# Redesigning a minibinder against a bacterial deaminase

The starting design is a 92-residue minibinder, and its target is a bacterial deaminase.

Target sequence: MQCSVFIATSVDGFIAKADGEIDWLSLAHLEGEDYGYQVFADSTDVLVMGRNSFEKVMSFPQWPYGDKPVVVVSRGLRELPADAPPSVELSREQPQALAAGLQQRGFQRVYLDGGQLIQSFLAAGLIDDMVLTTLPITLGSGIPLFAAATLPDQVSHEQRWQLLSHQIYSNGVLQRCYKKA

Starting binder sequence: MKKELRKFLERVLEQAKKNGGEVKLATPGPNGPMDEKTIRIPKEKLEELEKFLEESSGEISVEDALRMALIVNPELVPFVLRVVKMYERSSR

The predicted pose of the binder on its target:
């Protein structure tokens, strides 16, 4: 089973402003261009996201994932809101147990979304590939994509990545595809 | 699908009424489907949308949803079409 990331950052590595705002992503707008999102999304059979990402998605008039199975990871939510799509389920499991359970259910490719969730899966060594889209902006502060993980002494957090491809867009956006080395 | 089209238009109306005519819509982009597009709906067009939803008996056809999108704000048309595409299999 593969765990995959598709996400945008500022030049200085933030995925959102401190208050969670993503208004700066409009700089990437090109008519008819989705940066390969639909191809990526169609290749995944389950989505795993954190509470903050779920609440942001629920704030839109439209649910953008159709009937795709979605797992919301939260220890704070006791239940899903009544208007959550029927394809959404709640989990309190840690990354290793969650990944093992998804594999046993027959899922082959997991779409991971949300900064804290991605960081927890990275610290567990569970991310197999990443599509990183960098916008030509520095935010100076905000919610980082990558943060230092805390592990027991004598454990390295270093992970090498093989660059598979890159693309430069006319608006100064850079996309890089990495696989776990 | 027809139930999802009604839900979509109801949520557009609700959000626009709360936010002075503004609606934030999710669009595919470099951060997945979470890029934002803001549209504005004039008060008179909100009243037309509300009246349409009140006069409709539950489900809304694709044709009626597209017609209402054109009346309210043509920038809604791609989003109506996305709702149709997302739930096409579930409505068969």
């Amino acid at each position: 089973m593969q765990c995959s990331v598709f996400i945008a950052t500022s030049v200085d590595g933030f995925i959102a402003k401190a208050d969670g705002e993503i208004d700066w992503l409009s700089l990437a707008h090109l008519e008819g261009e989705d940066y390969g999102y639909q191809v990526f999304a169609d290749s995944t059979d389950v989505l795993v996201m954190g509470r903050n990402s779920f609440e942001k998605v629920m704030s839109f008039p439209q649910w953008p994932y159709g009937d795709k199975p979605v797992v919301v990871v939260s220890r704070g939510l006791r239940e899903l809101p009544a208007d959550a799509p029927p394809s959404v389920e709640l989990s309190r499991e840690q990354p290793q147990a969650l990944a093992a359970g998804l594999q046993q259910r027959g899922f082959q490719r997991v779409y991971l979304d949300g900064g804290q969730l991605i960081q927890s899966f990275l610290a567990a060594g569970l991310i197999d590939d990443m599509v990183l889209t960098t916008l030509p902006i520095t935010l100076g502060s905000g919610i980082p994509l990558f943060a230092a993980a805390t592990l027991p002494d004598q454990v390295s957090h270093e992970q090498r990545w093989q660059l598979l491809s890159h693309q430069i867009y006319s608006n100064g956006v850079l996309q890089r595809c990495y696989k776990k080395a | 699908m027809k139930k999802e089209l009604r839900k979509f238009l109801e949520r557009v109306l609700e959000q626009a009424k709360k936010n002075g005519g503004e609606v934030k819509l999710a669009t595919p982009g470099p951060n997945g489907p979470m890029d934002e597009k803001t549209i504005r709906i004039p008060k008179e067009k909100l009243e037309e949308l509300e009246k349409f939803l009140e006069e409709s008996s539950g489900e809304i056809s694709v044709e009626d949803a597209l017609r209402m999108a054109l009346i309210v704000n043509p920038e809604l048309v791609p989003f109506v079409l996305r709702v149709v595409k997302m739930y096409e299999r579930s409505s068969r």

The binder's first helix gathers F8, R11, V12 and Q15 around target P61. A binder loop sets P30 against target A8 and Y35, and P33 against target Y37, P64 and Y65. The strands flanking this loop meet target F60, while the fourth helix rests near target P64 and G66.

All structures and binding effects described here are computed, not measured. Each mutant is built on the running best, initially the starting design, and compared with it.

## M34V

Binder M34, in the loop, lies against target V57. With valine there, predicted binding is essentially unchanged. The shorter side chain touches target F60 instead, so one hydrophobic contact seems to substitute for another. The starting design stays.

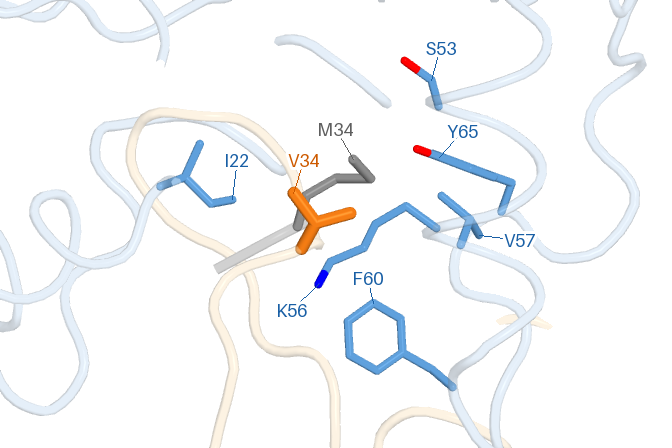
M34V near target V57 and F60, with the old side chain gray, the new one orange and target residues blue. Only one of the repeated predictions is pictured each time, with dashes for its possible hydrogen bonds; the description keeps to bonds found in a majority of the models.

## D35E

On the second strand, binder D35 touches target L25. Lengthening it to glutamate leaves the modelled interaction about the same. E35 reaches target S26 and hydrogen-bonds to target H29, but an exposed hydrogen bond competes with water and may add little. The replacement is not kept.

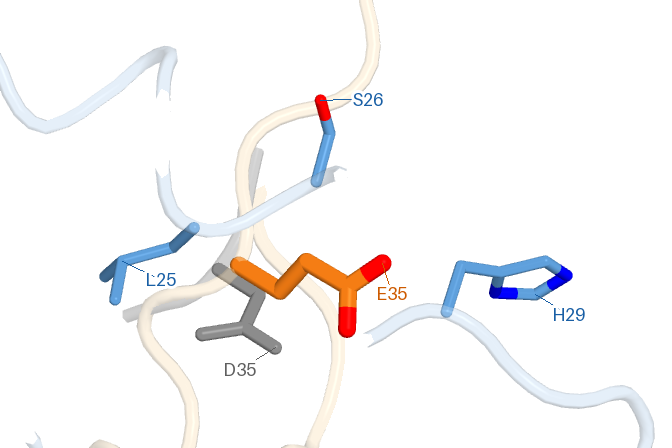
D35E beside target L25, S26 and H29.

## P30T

Binder P30 nestles among target A8, A28, Y35 and T133, with a backbone hydrogen bond to A8. Threonine is predicted to make little difference and is set aside. It preserves that bond and trades packing against target A8 and A28 for L135, apparently an even exchange.

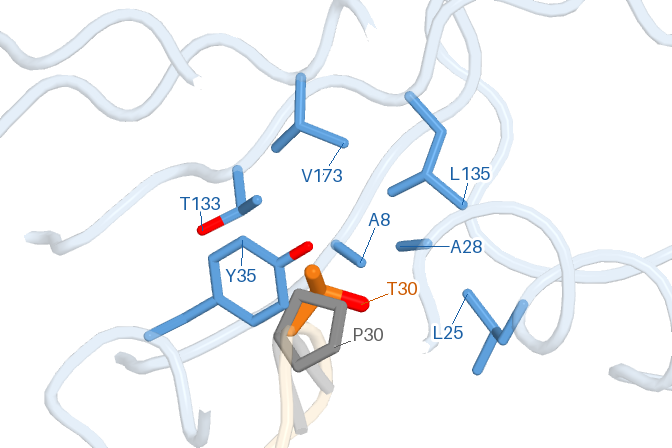
P30T among target A8, A28, Y35, T133 and L135.

## P33Y

Binder P33 rests on target Y37, P64 and Y65. Tyrosine brings neither a predicted gain nor a loss, so proline stays. The larger ring keeps those neighbours and hydrogen-bonds to target Q38, suggesting room for bulk here but little reward for it.

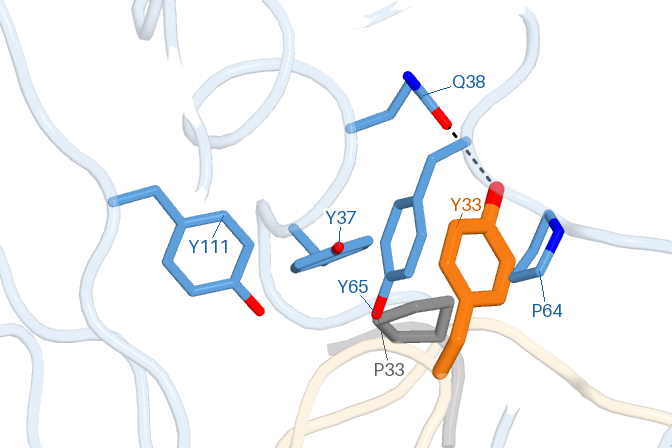
P33Y with target Y37, Q38, P64 and Y65.

## E36R

Binder E36, on the second strand, touches target I22 and F60 and forms a salt bridge with target K56, although it also lies near the negative target E21. Arginine is predicted to diminish binding and is dropped. It pairs with E21, but leaves I22 and brings positive charge close to K56. The lysine appears to be the more valuable partner.

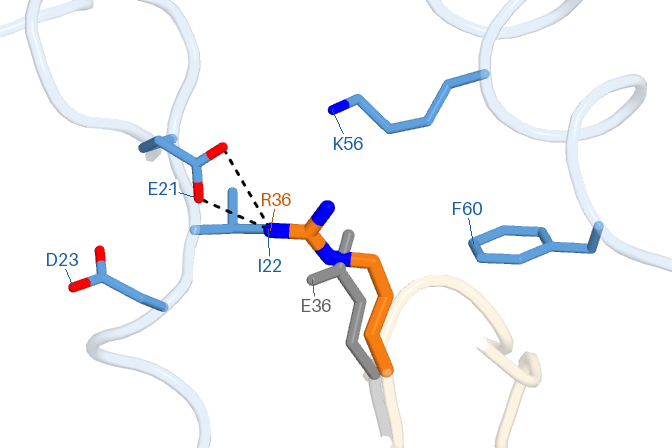
E36R near target E21, I22, K56 and F60.

## Q15P/L25M

Binder Q15, in the first helix, hydrogen-bonds to the backbone of target S59. Both it and binder L25, on the first strand, touch target P61. With proline and methionine in their places, the modelled interaction gets weaker, and neither is kept.

M25 still meets target P61, whereas P15 has no stable target contact. Proline cannot supply the hydrogen bond and tends to disturb helices, making it the likelier cause, though the pair cannot establish that.

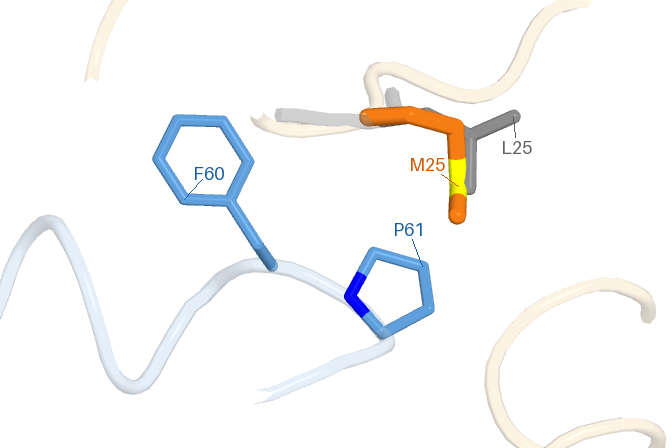
L25M beside target F60 and P61.

## R82Q

Binder R82, in the fourth helix, only grazes target Q62. Glutamine is predicted to boost binding, and this mutant becomes the running best. Q82 hydrogen-bonds to target Q62. Elsewhere, binder M34 gains target F60, binder M86 gains target Y65, and binder S90 bonds to the backbone of target D67. The shorter, neutral side chain may let the helix settle more closely.

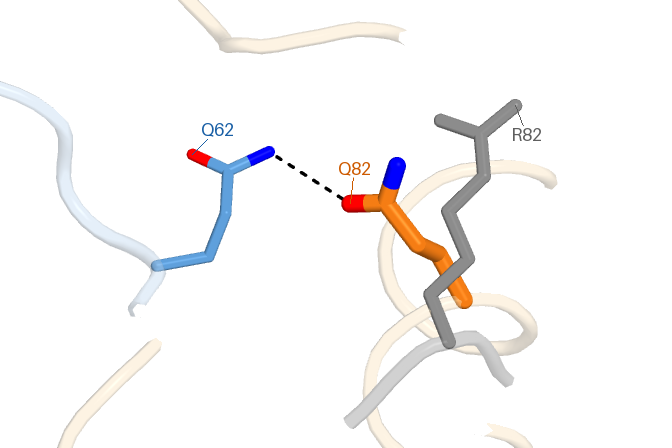
R82Q next to target Q62.

## L25W/E36Q

Binder L25 leans on target P61, while binder E36 touches target I22 and F60 and pairs with K56. Introducing tryptophan and glutamine together produces a large predicted loss, so both are discarded.

W25 reaches target P61 and Q62, but Q36 retains only target F60. Binder A26 also loses its backbone hydrogen bond to target Q62, and binder M86 leaves target P64 and Y65. The missing salt bridge and displacement by the bulky ring could both contribute.

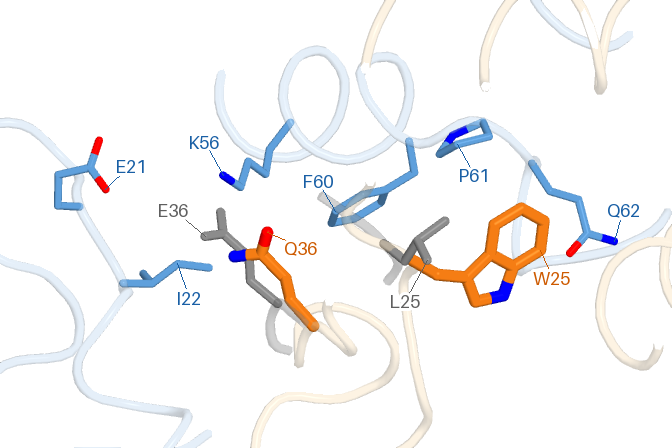
L25W and E36Q with target I22, K56, F60, P61 and Q62.

## D35M

Binder D35 holds a charge against the hydrophobic target L25. With methionine, the modelled interaction gets stronger, and D35M joins R82Q in the running best. M35 lies along target L25, S26, A28 and H29, although binder N31 loses its hold on target A8. Since glutamate made little difference, nonpolar surface probably matters more than length alone.

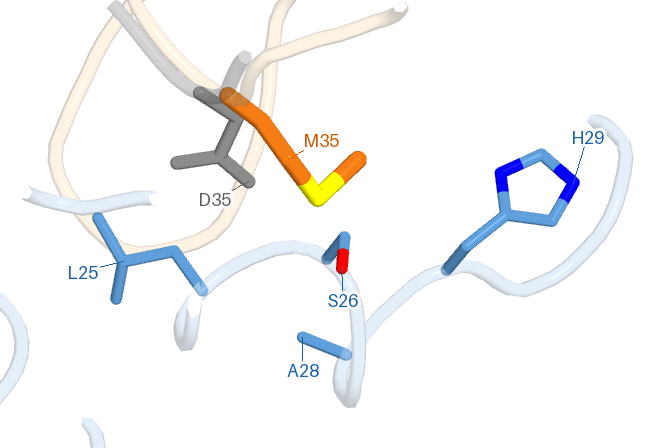
D35M alongside target L25, S26, A28 and H29.

## P30A

In the running best, binder P30 contacts target A8, A28, Y35, T133 and L135. Alanine is predicted to diminish binding sharply and is rejected. Of those partners it keeps only Y35 and T133, and binder N31's recovered bond to target A8 does not compensate. Threonine was tolerated earlier, so an underfilled site is a likelier explanation than lost proline rigidity alone.

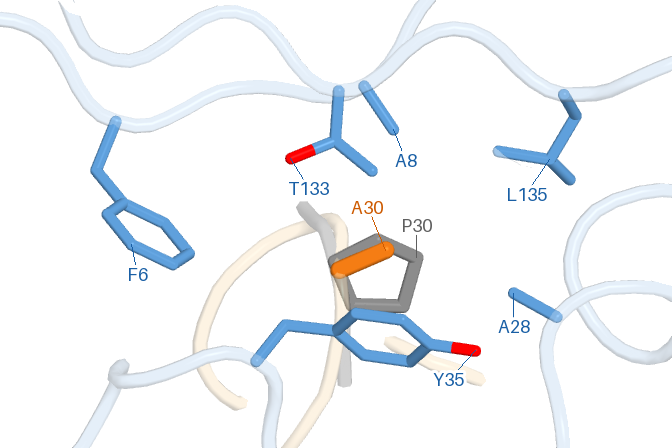
P30A among target A8, A28, Y35, T133 and L135.

## P33A

Binder P33 still sits against target Y37, P64 and Y65. Predicted binding holds steady with alanine, and the running best is unchanged. A33 keeps the same partners, as tyrosine did, which suggests that these contacts depend more on loop placement than on side-chain size.

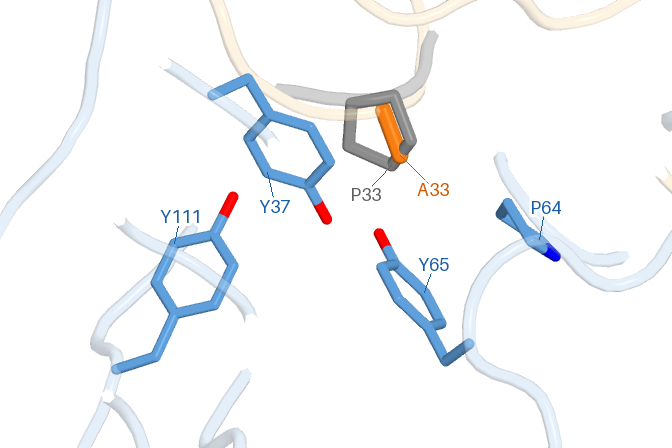
P33A with target Y37, P64 and Y65.

## A26G

Binder A26, on the first strand, touches target F60 and hydrogen-bonds through its backbone to target Q62. Glycine has no appreciable predicted effect and is not adopted. The F60 contact disappears but the bond survives, so the methyl group seems dispensable.

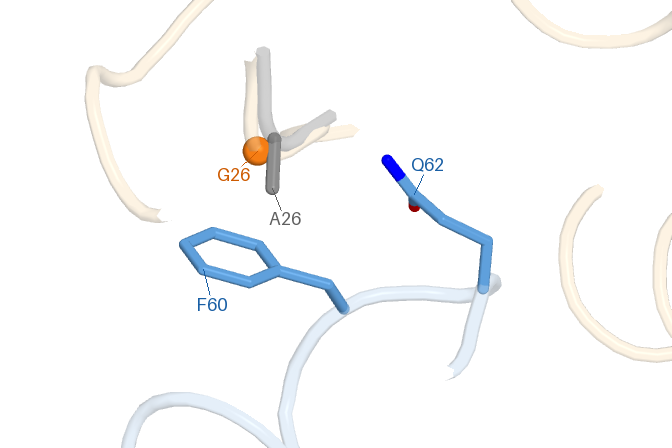
A26G near target F60 and Q62.

## V83L/M86T

In the fourth helix, binder V83 brushes target Q62, and binder M86 lies on target P64 and G66. Leucine and threonine together give a predicted gain, and both enter the running best.

L83 lightly touches target Q62 and W63, while T86 meets target Y65. Binder Y87 and S90 gain contact with target D67 and G66 respectively, though binder Q82 loses its hydrogen bond. The helix may fit the target loop better, but neither replacement can be credited alone.

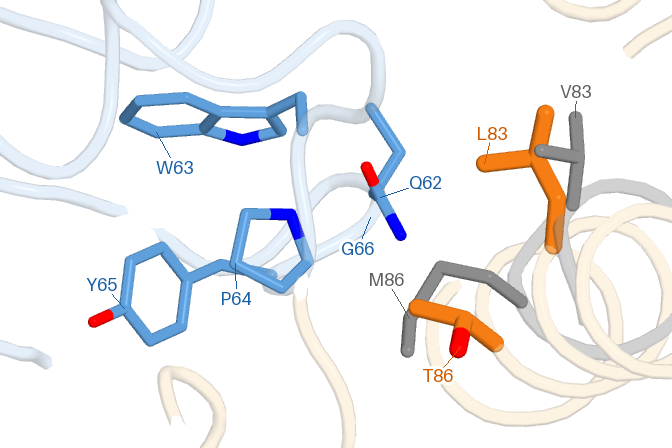
V83L and M86T along target Q62, W63, P64, Y65 and G66.

## E36N

Binder E36 continues to pair with target K56, close to target E21. Asparagine makes the modelled interaction weaker, so glutamate remains. N36 preserves packing on target I22 and F60 and removes the like-charge encounter, but forfeits the salt bridge. As with arginine, the attraction to K56 appears to outweigh the repulsion from E21.

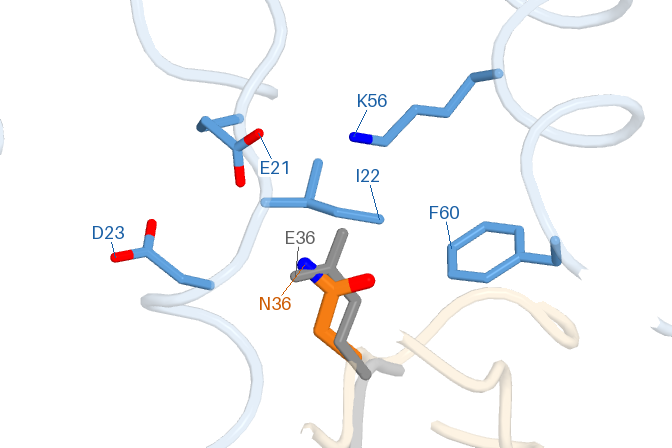
E36N near target E21, I22, K56 and F60.

## R11D

Binder R11, in the first helix, lies against target P61. Reversing its charge with aspartate brings a predicted loss, and arginine is retained. D11 still touches P61, so direct contacts do not explain the result. One possibility is repulsion from target D83, with which R11 paired in the D35E mutant.

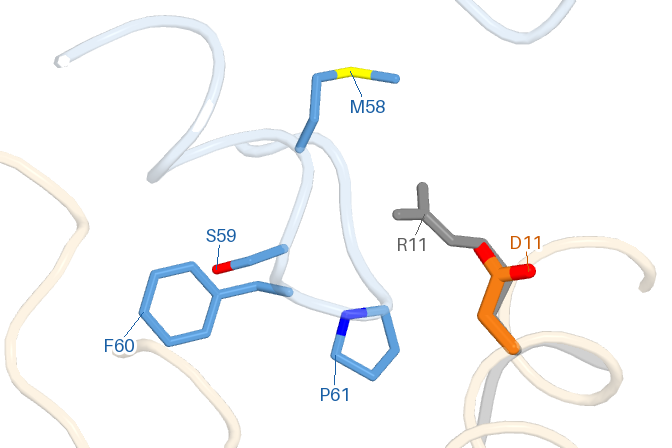
R11D beside target S59, F60 and P61.

## R11K/P28G

Binder R11 touches target P61, and binder P28, in the loop, rests on target Y37. Changing them to lysine and glycine is predicted to diminish binding, so the running best stands.

K11 keeps target P61 and forms a salt bridge with target D83, whereas G28 only skims target E33, D34 and Y37. Lost packing and a looser loop are plausible causes, although an effect of lysine cannot be excluded.

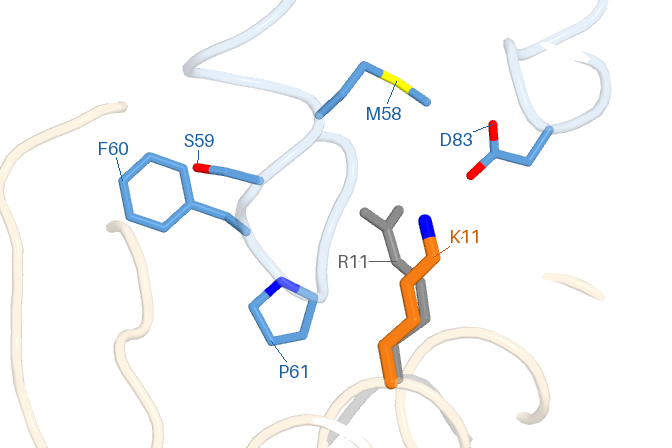
R11K with target P61 and D83.

## The resulting design

The best design overall carries D35M/R82Q/V83L/M86T. Its interface is modelled with confidence, and its predicted binding is much stronger than that of the starting design.

Final binder sequence: MKKELRKFLERVLEQAKKNGGEVKLATPGPNGPMMEKTIRIPKEKLEELEKFLEESSGEISVEDALRMALIVNPELVPFVLQLVKTYERSSR

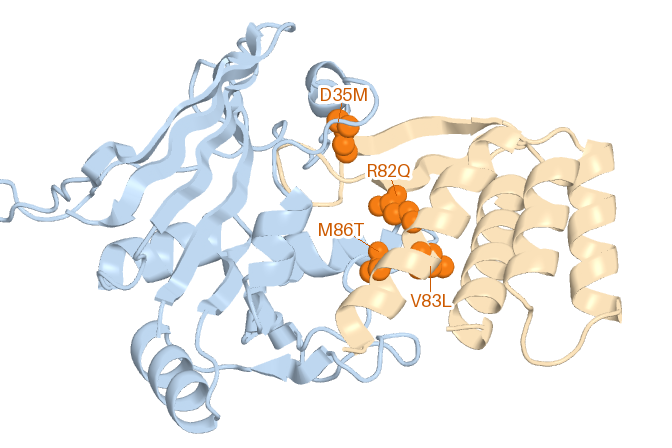
The final complex, with the target pale blue, the binder pale orange and side chains that differ from the start as orange spheres.

## What this target wants from a binder

The predictions favor a side chain at binder position 30 that fills the space by target Y35, T133 and L135, as proline or threonine does. They prefer nonpolar methionine to an acid at binder position 35, along target L25 to H29, and glutamate at binder position 36, opposite target K56. Binder positions 26 and 33 appear more forgiving.

The target stretch from F60 to D67 supports much of the remaining interface. Here the predictions favor keeping binder F8, R11, V12 and L25 around target P61, with Q15 bonding to target S59. In the binder's fourth helix, they favor neutral Q82 and the L83/T86 combination.

They argue against shrinking binder P30 to alanine, removing the negative charge at position 36, or placing an aspartate at position 11. Q15P/L25M, L25W/E36Q and R11K/P28G are also disfavored, with the caution that each was judged only as a pair.